Side chain replacements in a minibinder against lipoprotein HlpB

The target was HlpB, a lipoprotein from Pasteurellaceae, and the sequence used may represent just one domain. The site was a mostly helical surface mixing hydrophobic and polar side chains, and the binder was a 65-residue miniprotein with two helices.

Target sequence: MKKLFKIGATLLFALFLAACNKADPAAELKKLEDWSAANQQAQATFQADFQKKMASGDLAQIEQAAKEFNDNITKIEQSLDAVEVKNDEIKALKTKMQETLKLSTSLVQDGVELLRNPEQSPEKIAAVQKKTEDTIKSSQEVLKLKSELTEKFNKKQ

Starting binder: SEEDDEGLSPEERRVRRRARRYKRQMETLDEMGREANYLFKHNGGSLETIIKVAEIAAMAVVNIL

The two are predicted to dock like this:
């Protein structure tokens, strides 16, 4: 009696401890994937309009497209910020995603400034070049982290 | 290739599609990096290149599926 009750209590306690390790990385990765899916259809419409203005050859339309791009990415960044994740590895992915979106808007702003002031110092051009490289590297890290975390935590999803 | 996917389970097809998408995205970013570096070295950069990099980087985040 006492031995069987003690075994049952130990098993229940072990199940409780497993539930207390509740930062499920697969579920948190799915939160980011669901966030992505929720935004994709809105971005397809935006992207079509953006490409049209960028191809216009009209400076005013190009500047308007850049403003609309930054407004859109700012809204996306705000919605990403609302996605709560607690696992350290998933949080690192979310942080890199946020950094990449901020670099993207900063880089577009630099592009507009170069358009308005084509005579720029060599130091300013070098800084924009570095930010361009950093933006590419940051986006590659997002893809790498996503691939690694998918392999680590969930191949079925 | 869809012929390469023949006979795969649904889970295996999803893995193959994710790998192909990852490879394409990384190749695109590598190409953009080489183009950007060339244009900065030879032309001082261009608005088109800068904005194209920013768009593709942001879309890599949004399309993380």
């Amino acid at each position: 009696m006492k031995k069987l009750f003690k075994i049952g209590a130990t098993l229940l306690f072990a199940l409780f401890l497993a539930a207390c390790n509740k930062a499920d990385p697969a579920a948190e990765l799915k939160k980011l994937e669901d966030w992505s899916a929720a935004n994709q259809q809105a971005q397809a419409t935006f992207q079509a309009d953006f490409q049209k203005k960028m191809a216009s050859g009209d400076l005013a339309q190009i500047e308007q497209a850049a403003k609309e791009f930054n407004d859109n990415i700012t809204k996306i960044e705000q919605s990403l910020d609302a996605v709560e994740v607690k696992n350290d590895e998933i949080k690192a992915l979310k942080t890199k995603m946020q950094e990449t979106l901020k670099l993207s808007t900063s880089l577009v702003q630099d592009g507009v400034e170069l358009l308005r002031n084509p005579e720029q110092s060599p130091e300013k051009i070098a800084a924009v070049q570095k930010k361009t490289e950093d933006t590419i590297k940051s986006s590659q890290e997002v893809l790498k982290l996503k691939s690694e975390l998918t392999e680590k935590f969930n191949k079925k999803q | 290739s869809e012929e390469d996917d023949e006979g795969l389970s649904p889970e295996e097809r999803r893995v193959r599609r994710r790998a192909r998408r990852y490879k394409r995205q990384m190749e695109t970013l590598d190409e953009m990096g080489r183009e950007a570096n060339y244009l900065f070295k030879h032309n001082g950069g261009s608005l088109e290149t800068i904005i194209k990099v920013a768009e593709i980087a942001a879309m890599a985040v949004v399309n993380i599926l």

All structures and binding outcomes here came from computational prediction, and none was measured. Each variant was built on the running best and compared with it. Replacements always refer to binder residues.

A19L/M59E/A60E gave a predicted gain over the start and became the running best. A19 had made no steady contact, whereas the longer leucine reached target S147, T150 and E151. E59 settled against target Q47, which methionine had only grazed. E60 kept alanine's contact with target L143 and added a backbone hydrogen bond with target K146. Extra surface coverage may have helped, but the credit could not be divided among the replacements.

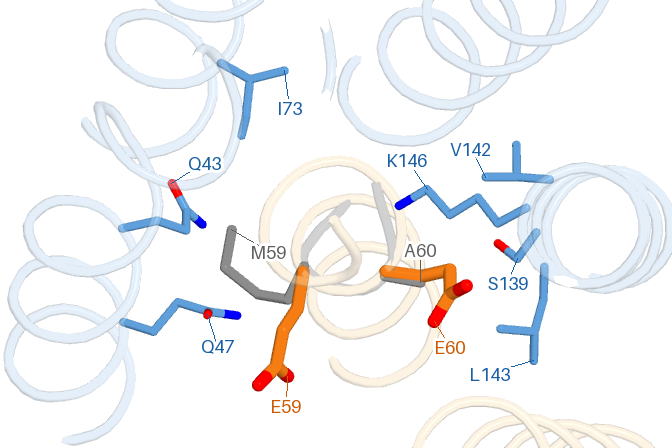
A60E and M59E near target Q47, L143 and K146, with old side chains in gray, new ones in orange and target residues in blue. Here and below, any dashes link polar atoms that lie close in one sampled model; the description keeps to bonds found in a majority of the models.

I51L/I64G left predicted affinity about the same and was not kept. Leucine at 51 retained target M54 and V108 but lost F50. Position 64 hardly touched the target with either residue, which may explain why removing its side chain was tolerated in this pose.

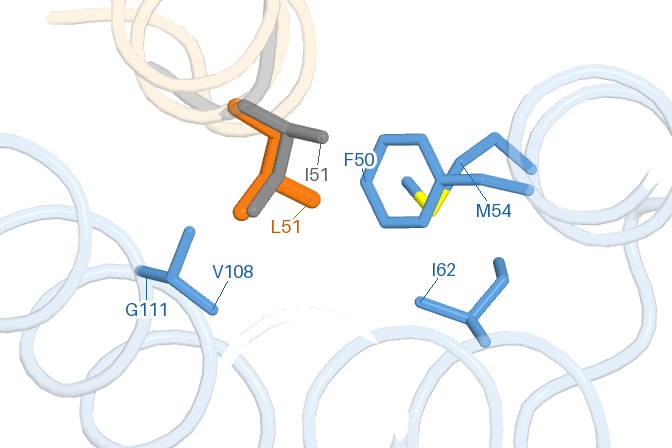
I51L beside target F50, M54 and V108.

A57K/N63T produced a large predicted loss, and the complex could no longer be placed with confidence. A57 had lain in light contact with target T100, S104, T135 and S139, while N63 brushed target Q40. A long, charged lysine may not have fitted that space, though there were no reliable new contacts to confirm this.

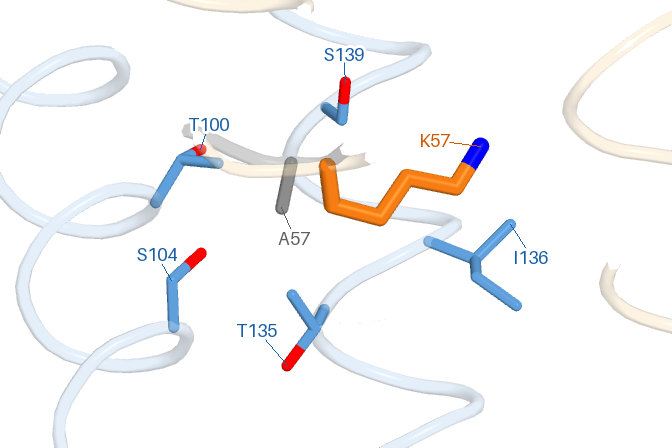
A57K with target T100, S104, T135 and S139.

With D30E/E59D, the prediction hardly moved and the running best stayed. Lengthening residue 30 cost its hydrogen bond to target Q140, and shortening residue 59 loosened its contact with target Q47. Both charges were preserved, and neither contact appeared essential.

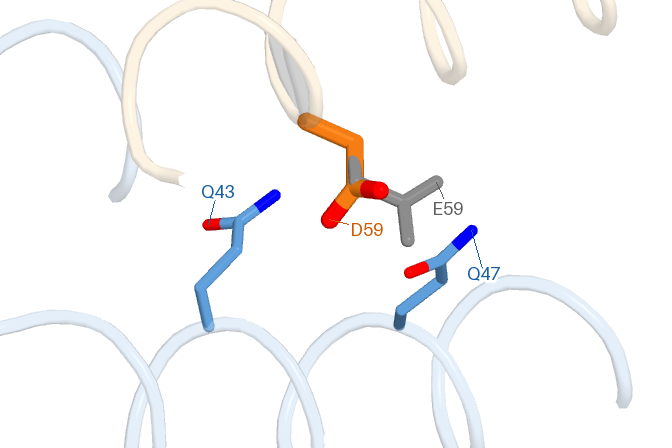
E59D near target Q43 and Q47.

E12L/G33A/N37H was computed to be neutral and was set aside. Position 12 still had no steady partner. Alanine at 33 rested on target I136, which glycine had scarcely reached, and histidine at 37 turned a faint contact with target E133 into a hydrogen bond. Lost contacts at binder L65 may have offset these additions.

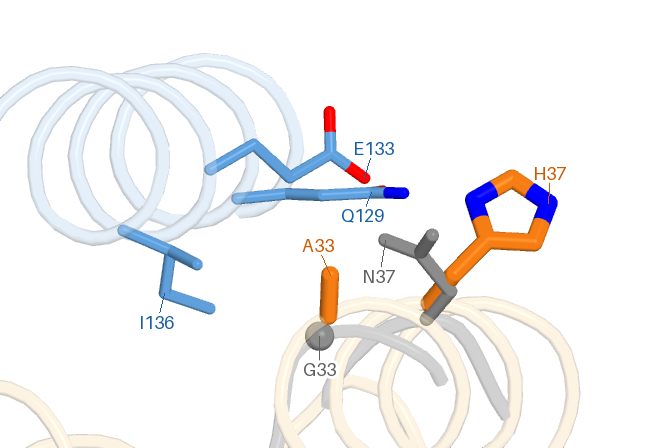
N37H and G33A with target Q129, E133 and I136.

For G33F/L65H, the predicted effect was negative. Phenylalanine spread over the target's E133, I136 and K137. Histidine gave up leucine's packing on target L29, L32 and K146 and hydrogen bonded to target S36 and Q40. Trading hydrophobic contact for polar bonds, which compete with water, may have been costly, as may placing a large ring between charged residues.

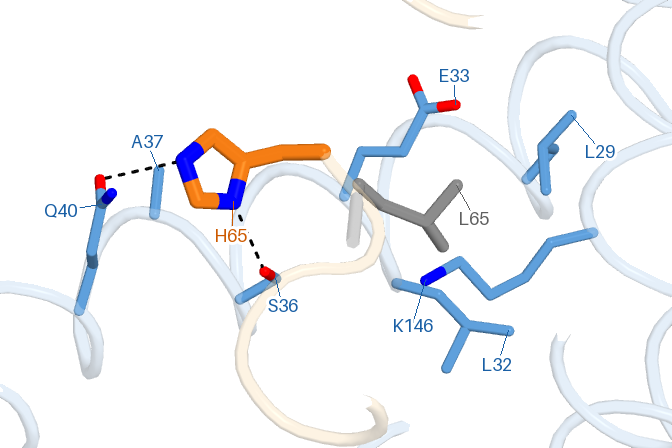
L65H among target L29, L32, S36, Q40 and K146.

L19N/I64S/L65S made no clear difference to predicted binding and was not carried forward. N19 lost the leucine's contacts with target S147, T150 and E151, and both serines touched the target only lightly. The contacts did not explain this tolerance, which cautioned against treating L19 or L65 as indispensable.

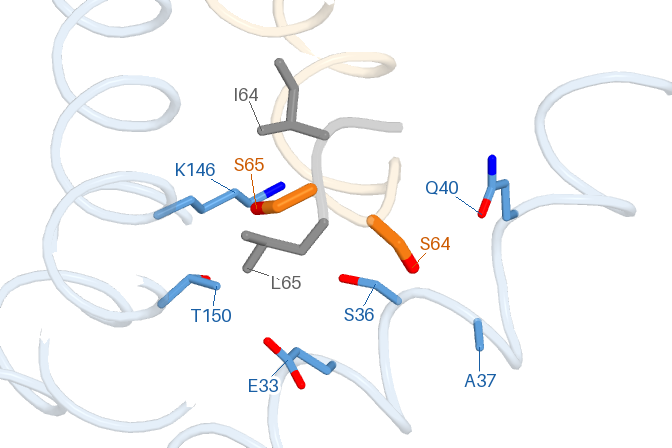
L65S and I64S near target E33, S36 and K146, with the old binder laid onto the new pose.

D30N/F40I was predicted to bind more weakly. N30 preserved the hydrogen bond to target Q140, although it removed a charge. Isoleucine at 40 kept target Q129 and T132 but no longer reached V128, so the shorter reach relative to phenylalanine was a plausible cause.

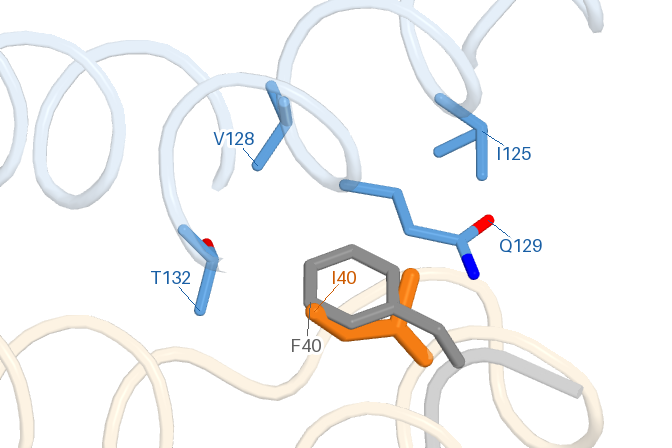
F40I facing target V128, Q129 and T132.

Predicted affinity was lower for V53N/V61L. V53 had nestled against target L107, T132, T135 and I136, and asparagine made only glancing contacts, as might be expected of a polar amide on a largely hydrophobic patch. Leucine at 61 kept target T100 and L101 but exchanged W35 and M97 for S104. The whole pose also shifted.

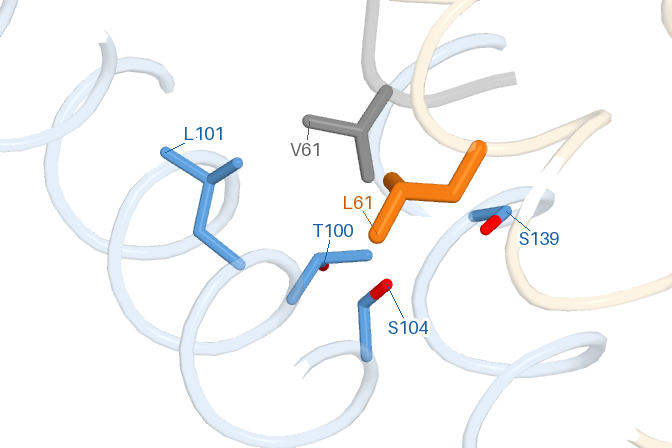
V61L by target T100, L101 and S104, with the old binder overlaid on the new pose.

V15Y/A36Q/V53Y was computed to be strongly unfavorable. Positions 15 and 36 had been marginal, and now Y15 lay on target T150 and E151 while Q36 hydrogen bonded to the backbone of target Q129. Tyrosine at 53, however, kept only T132 and I136 of valine's partners on the target. Its ring was probably too bulky to sit against target L107.

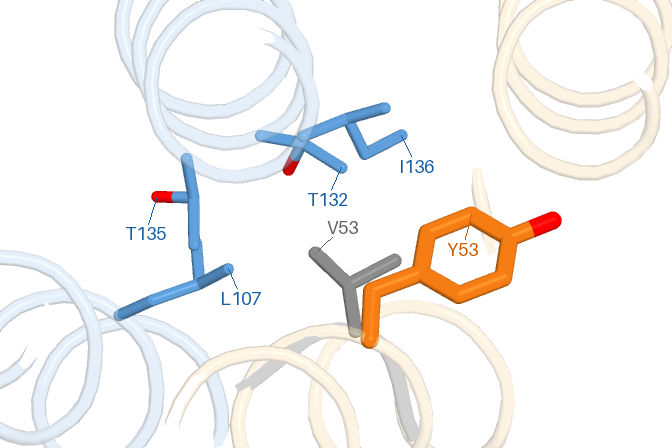
V53Y with target L107, T132, T135 and I136.

F40L/E59Q brought a predicted loss. Glutamine at 59 packed on target Q47 just as glutamate had. Leucine at 40 gained a backbone hydrogen bond with target Q129 but, like isoleucine, lost V128. The repeated pattern suggested that the aromatic ring mattered, though removing the charge at 59 could also have contributed.

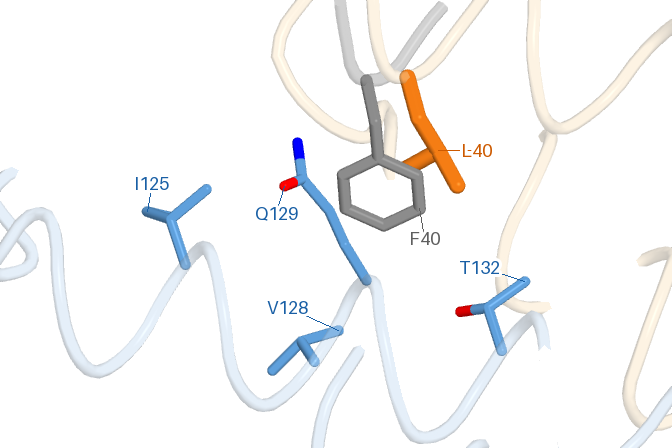
F40L facing target V128, Q129 and T132.

The predicted effect of E12T/L29N was negative. T12 picked up a contact with the target's terminal Q157. N29 hydrogen bonded to target S139 and stayed on Q140, but lost leucine's contact with L143. Binder Y22 also left target L143, so poorer coverage of that hydrophobic side chain may have outweighed the new bond.

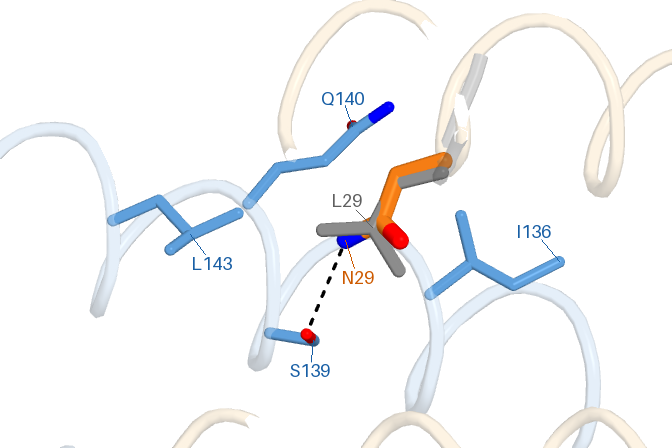
L29N near target S139, Q140 and L143.

M26I/E60A was predicted to bind more tightly and became the running best. Isoleucine kept methionine's packing on target Q140 and L143 and added a backbone hydrogen bond with Q140. Position 60, back to its original alanine, left target L143 and K146 and lay lightly against T100, S104, T135 and S139. The pose shifted, with binder N37 and G45 forming hydrogen bonds to target Q129 and Q120, respectively. Removing the glutamate may have let the second helix settle differently, but its effect was not separated from that of I26.

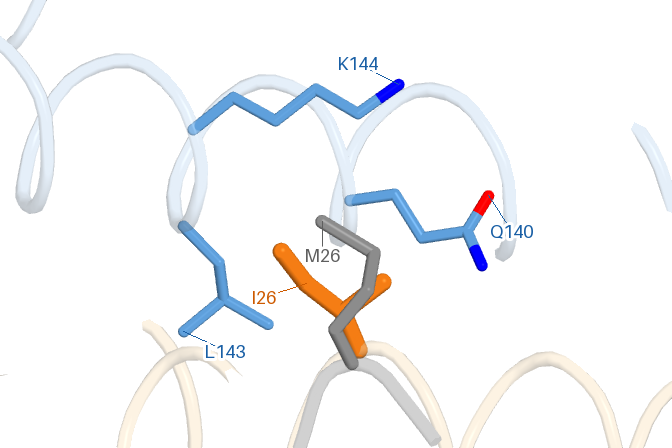
M26I beside target Q140, L143 and K144.

Against this new background, V53I/E55R was computed to be unfavorable. Position 53 moved from target L107 to T132 and I136, and the charge reversal at 55 exchanged target Q51 for Q47 and F50. The pose moved again, losing the hydrogen bonds from binder N37 and G45. Even one extra carbon at 53 may have been too much, although the arginine could equally have been responsible.

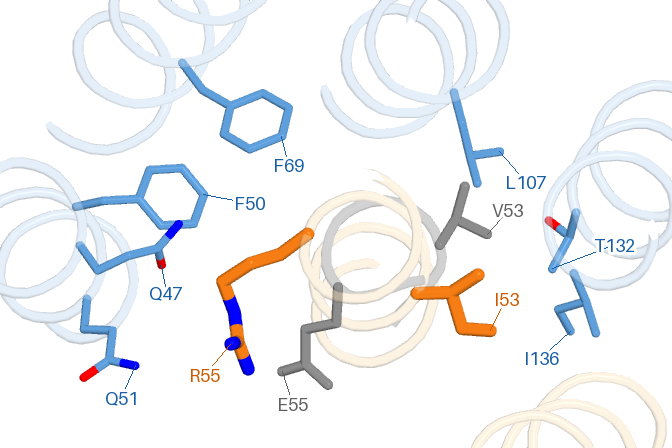
V53I and E55R among target Q47, F50, Q51, L107 and I136, with the old binder laid onto the new pose.

L29H/G44K left predicted affinity essentially unchanged and was not adopted. Histidine replaced leucine's packing on target S139 and Q140 with a hydrogen bond to S139 and contact with I136. Its ring may have preserved useful surface that asparagine could not, though the poses differed. Loop position 44 only skimmed target I125 before and after.

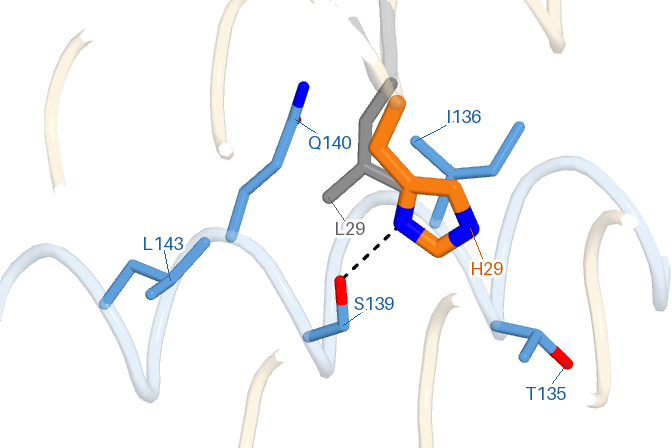
L29H with target I136, S139 and Q140.

A57Q/A58P came out as a predicted loss. Alanine at 57 had sat against target S104, and glutamine extended further to F69, L107 and V108, putting a polar group among hydrophobic ones. Proline kept A58's contacts with target Q47 and F50, but it lacks the backbone NH that a helix needs. Either feature could have been the cost.

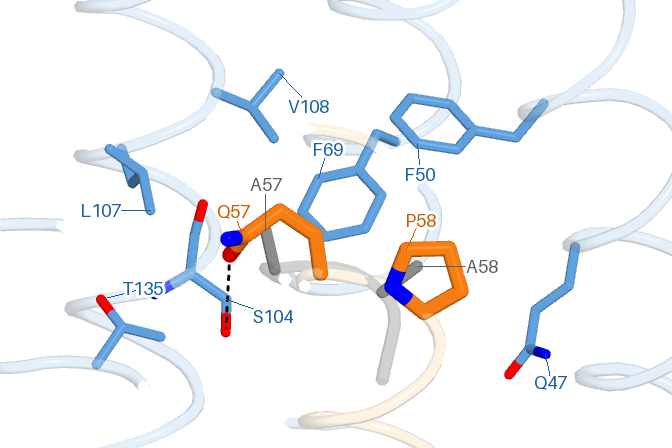
A57Q and A58P near target Q47, F50, F69, S104 and L107.

For Y22I/Q25Y/L65Q, predicted affinity was lower. Isoleucine at 22 kept target L143 and S147 but lost K146, and tyrosine at 25 merely retained glutamine's contact with target L143. Q65 left the leucine's place on target W35, N39 and Q43 and made hydrogen bonds around S36 and Q40. The pose shifted, and the new polar bonds apparently did not repay the lost packing.

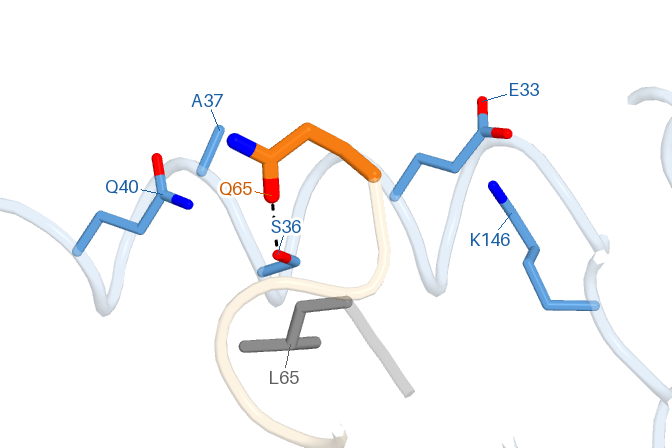
L65Q near target E33, S36 and Q40, with the old binder overlaid on the new pose.

Y22Q/F40M/A58I had a strongly negative predicted effect. Q22 retained only target S147, and M40 lost target I125. Isoleucine at 58 left alanine's spot on target Q47 and F50 for Q43, F69, I73 and S104. The pose changed and binder I26 lost target Q140. Removing both rings while enlarging a close-fitting alanine probably disturbed the fit in several places.

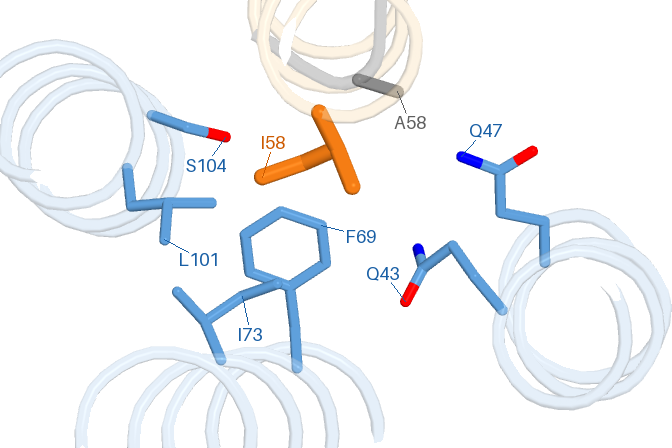
A58I among target Q43, F69, I73 and S104, with the old binder laid onto the new pose.

The best design overall was the one produced by M26I/E60A. It differed from the start by A19L/M26I/M59E, with a large predicted gain and a confidently modelled interface.

Final binder: SEEDDEGLSPEERRVRRRLRRYKRQIETLDEMGREANYLFKHNGGSLETIIKVAEIAAEAVVNIL

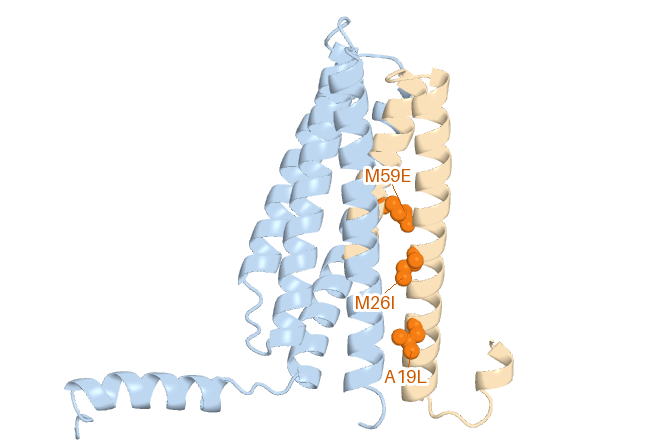
The final complex, with the target in pale blue, the binder in pale orange and side chains that differ from the start as orange spheres.

The predictions favored a close fit along the binder's second helix, with valine at 53 against target L107 and alanines at 57 and 58 against target S104 and F50. The final design also had alanine at 60. Aliphatic side chains at binder 47, 50 and 51 covered target L115 and M54, while those at 61, 64 and 65 covered target I73, L101 and W35. On the first helix, the predictions favored phenylalanine at 40 over target I125 and V128, and tyrosine at 22 with isoleucine at 26 over target L143. Binder position 29 accepted leucine or histidine, and 44 tolerated lysine.

Since every variant combined replacements, these preferences remain inferences. They argue against extra bulk or polar groups at 53 and 57, proline or a larger side chain at 58, and removing the rings at 22 and 40. New hydrogen bonds that came at the expense of hydrophobic packing generally brought no predicted benefit.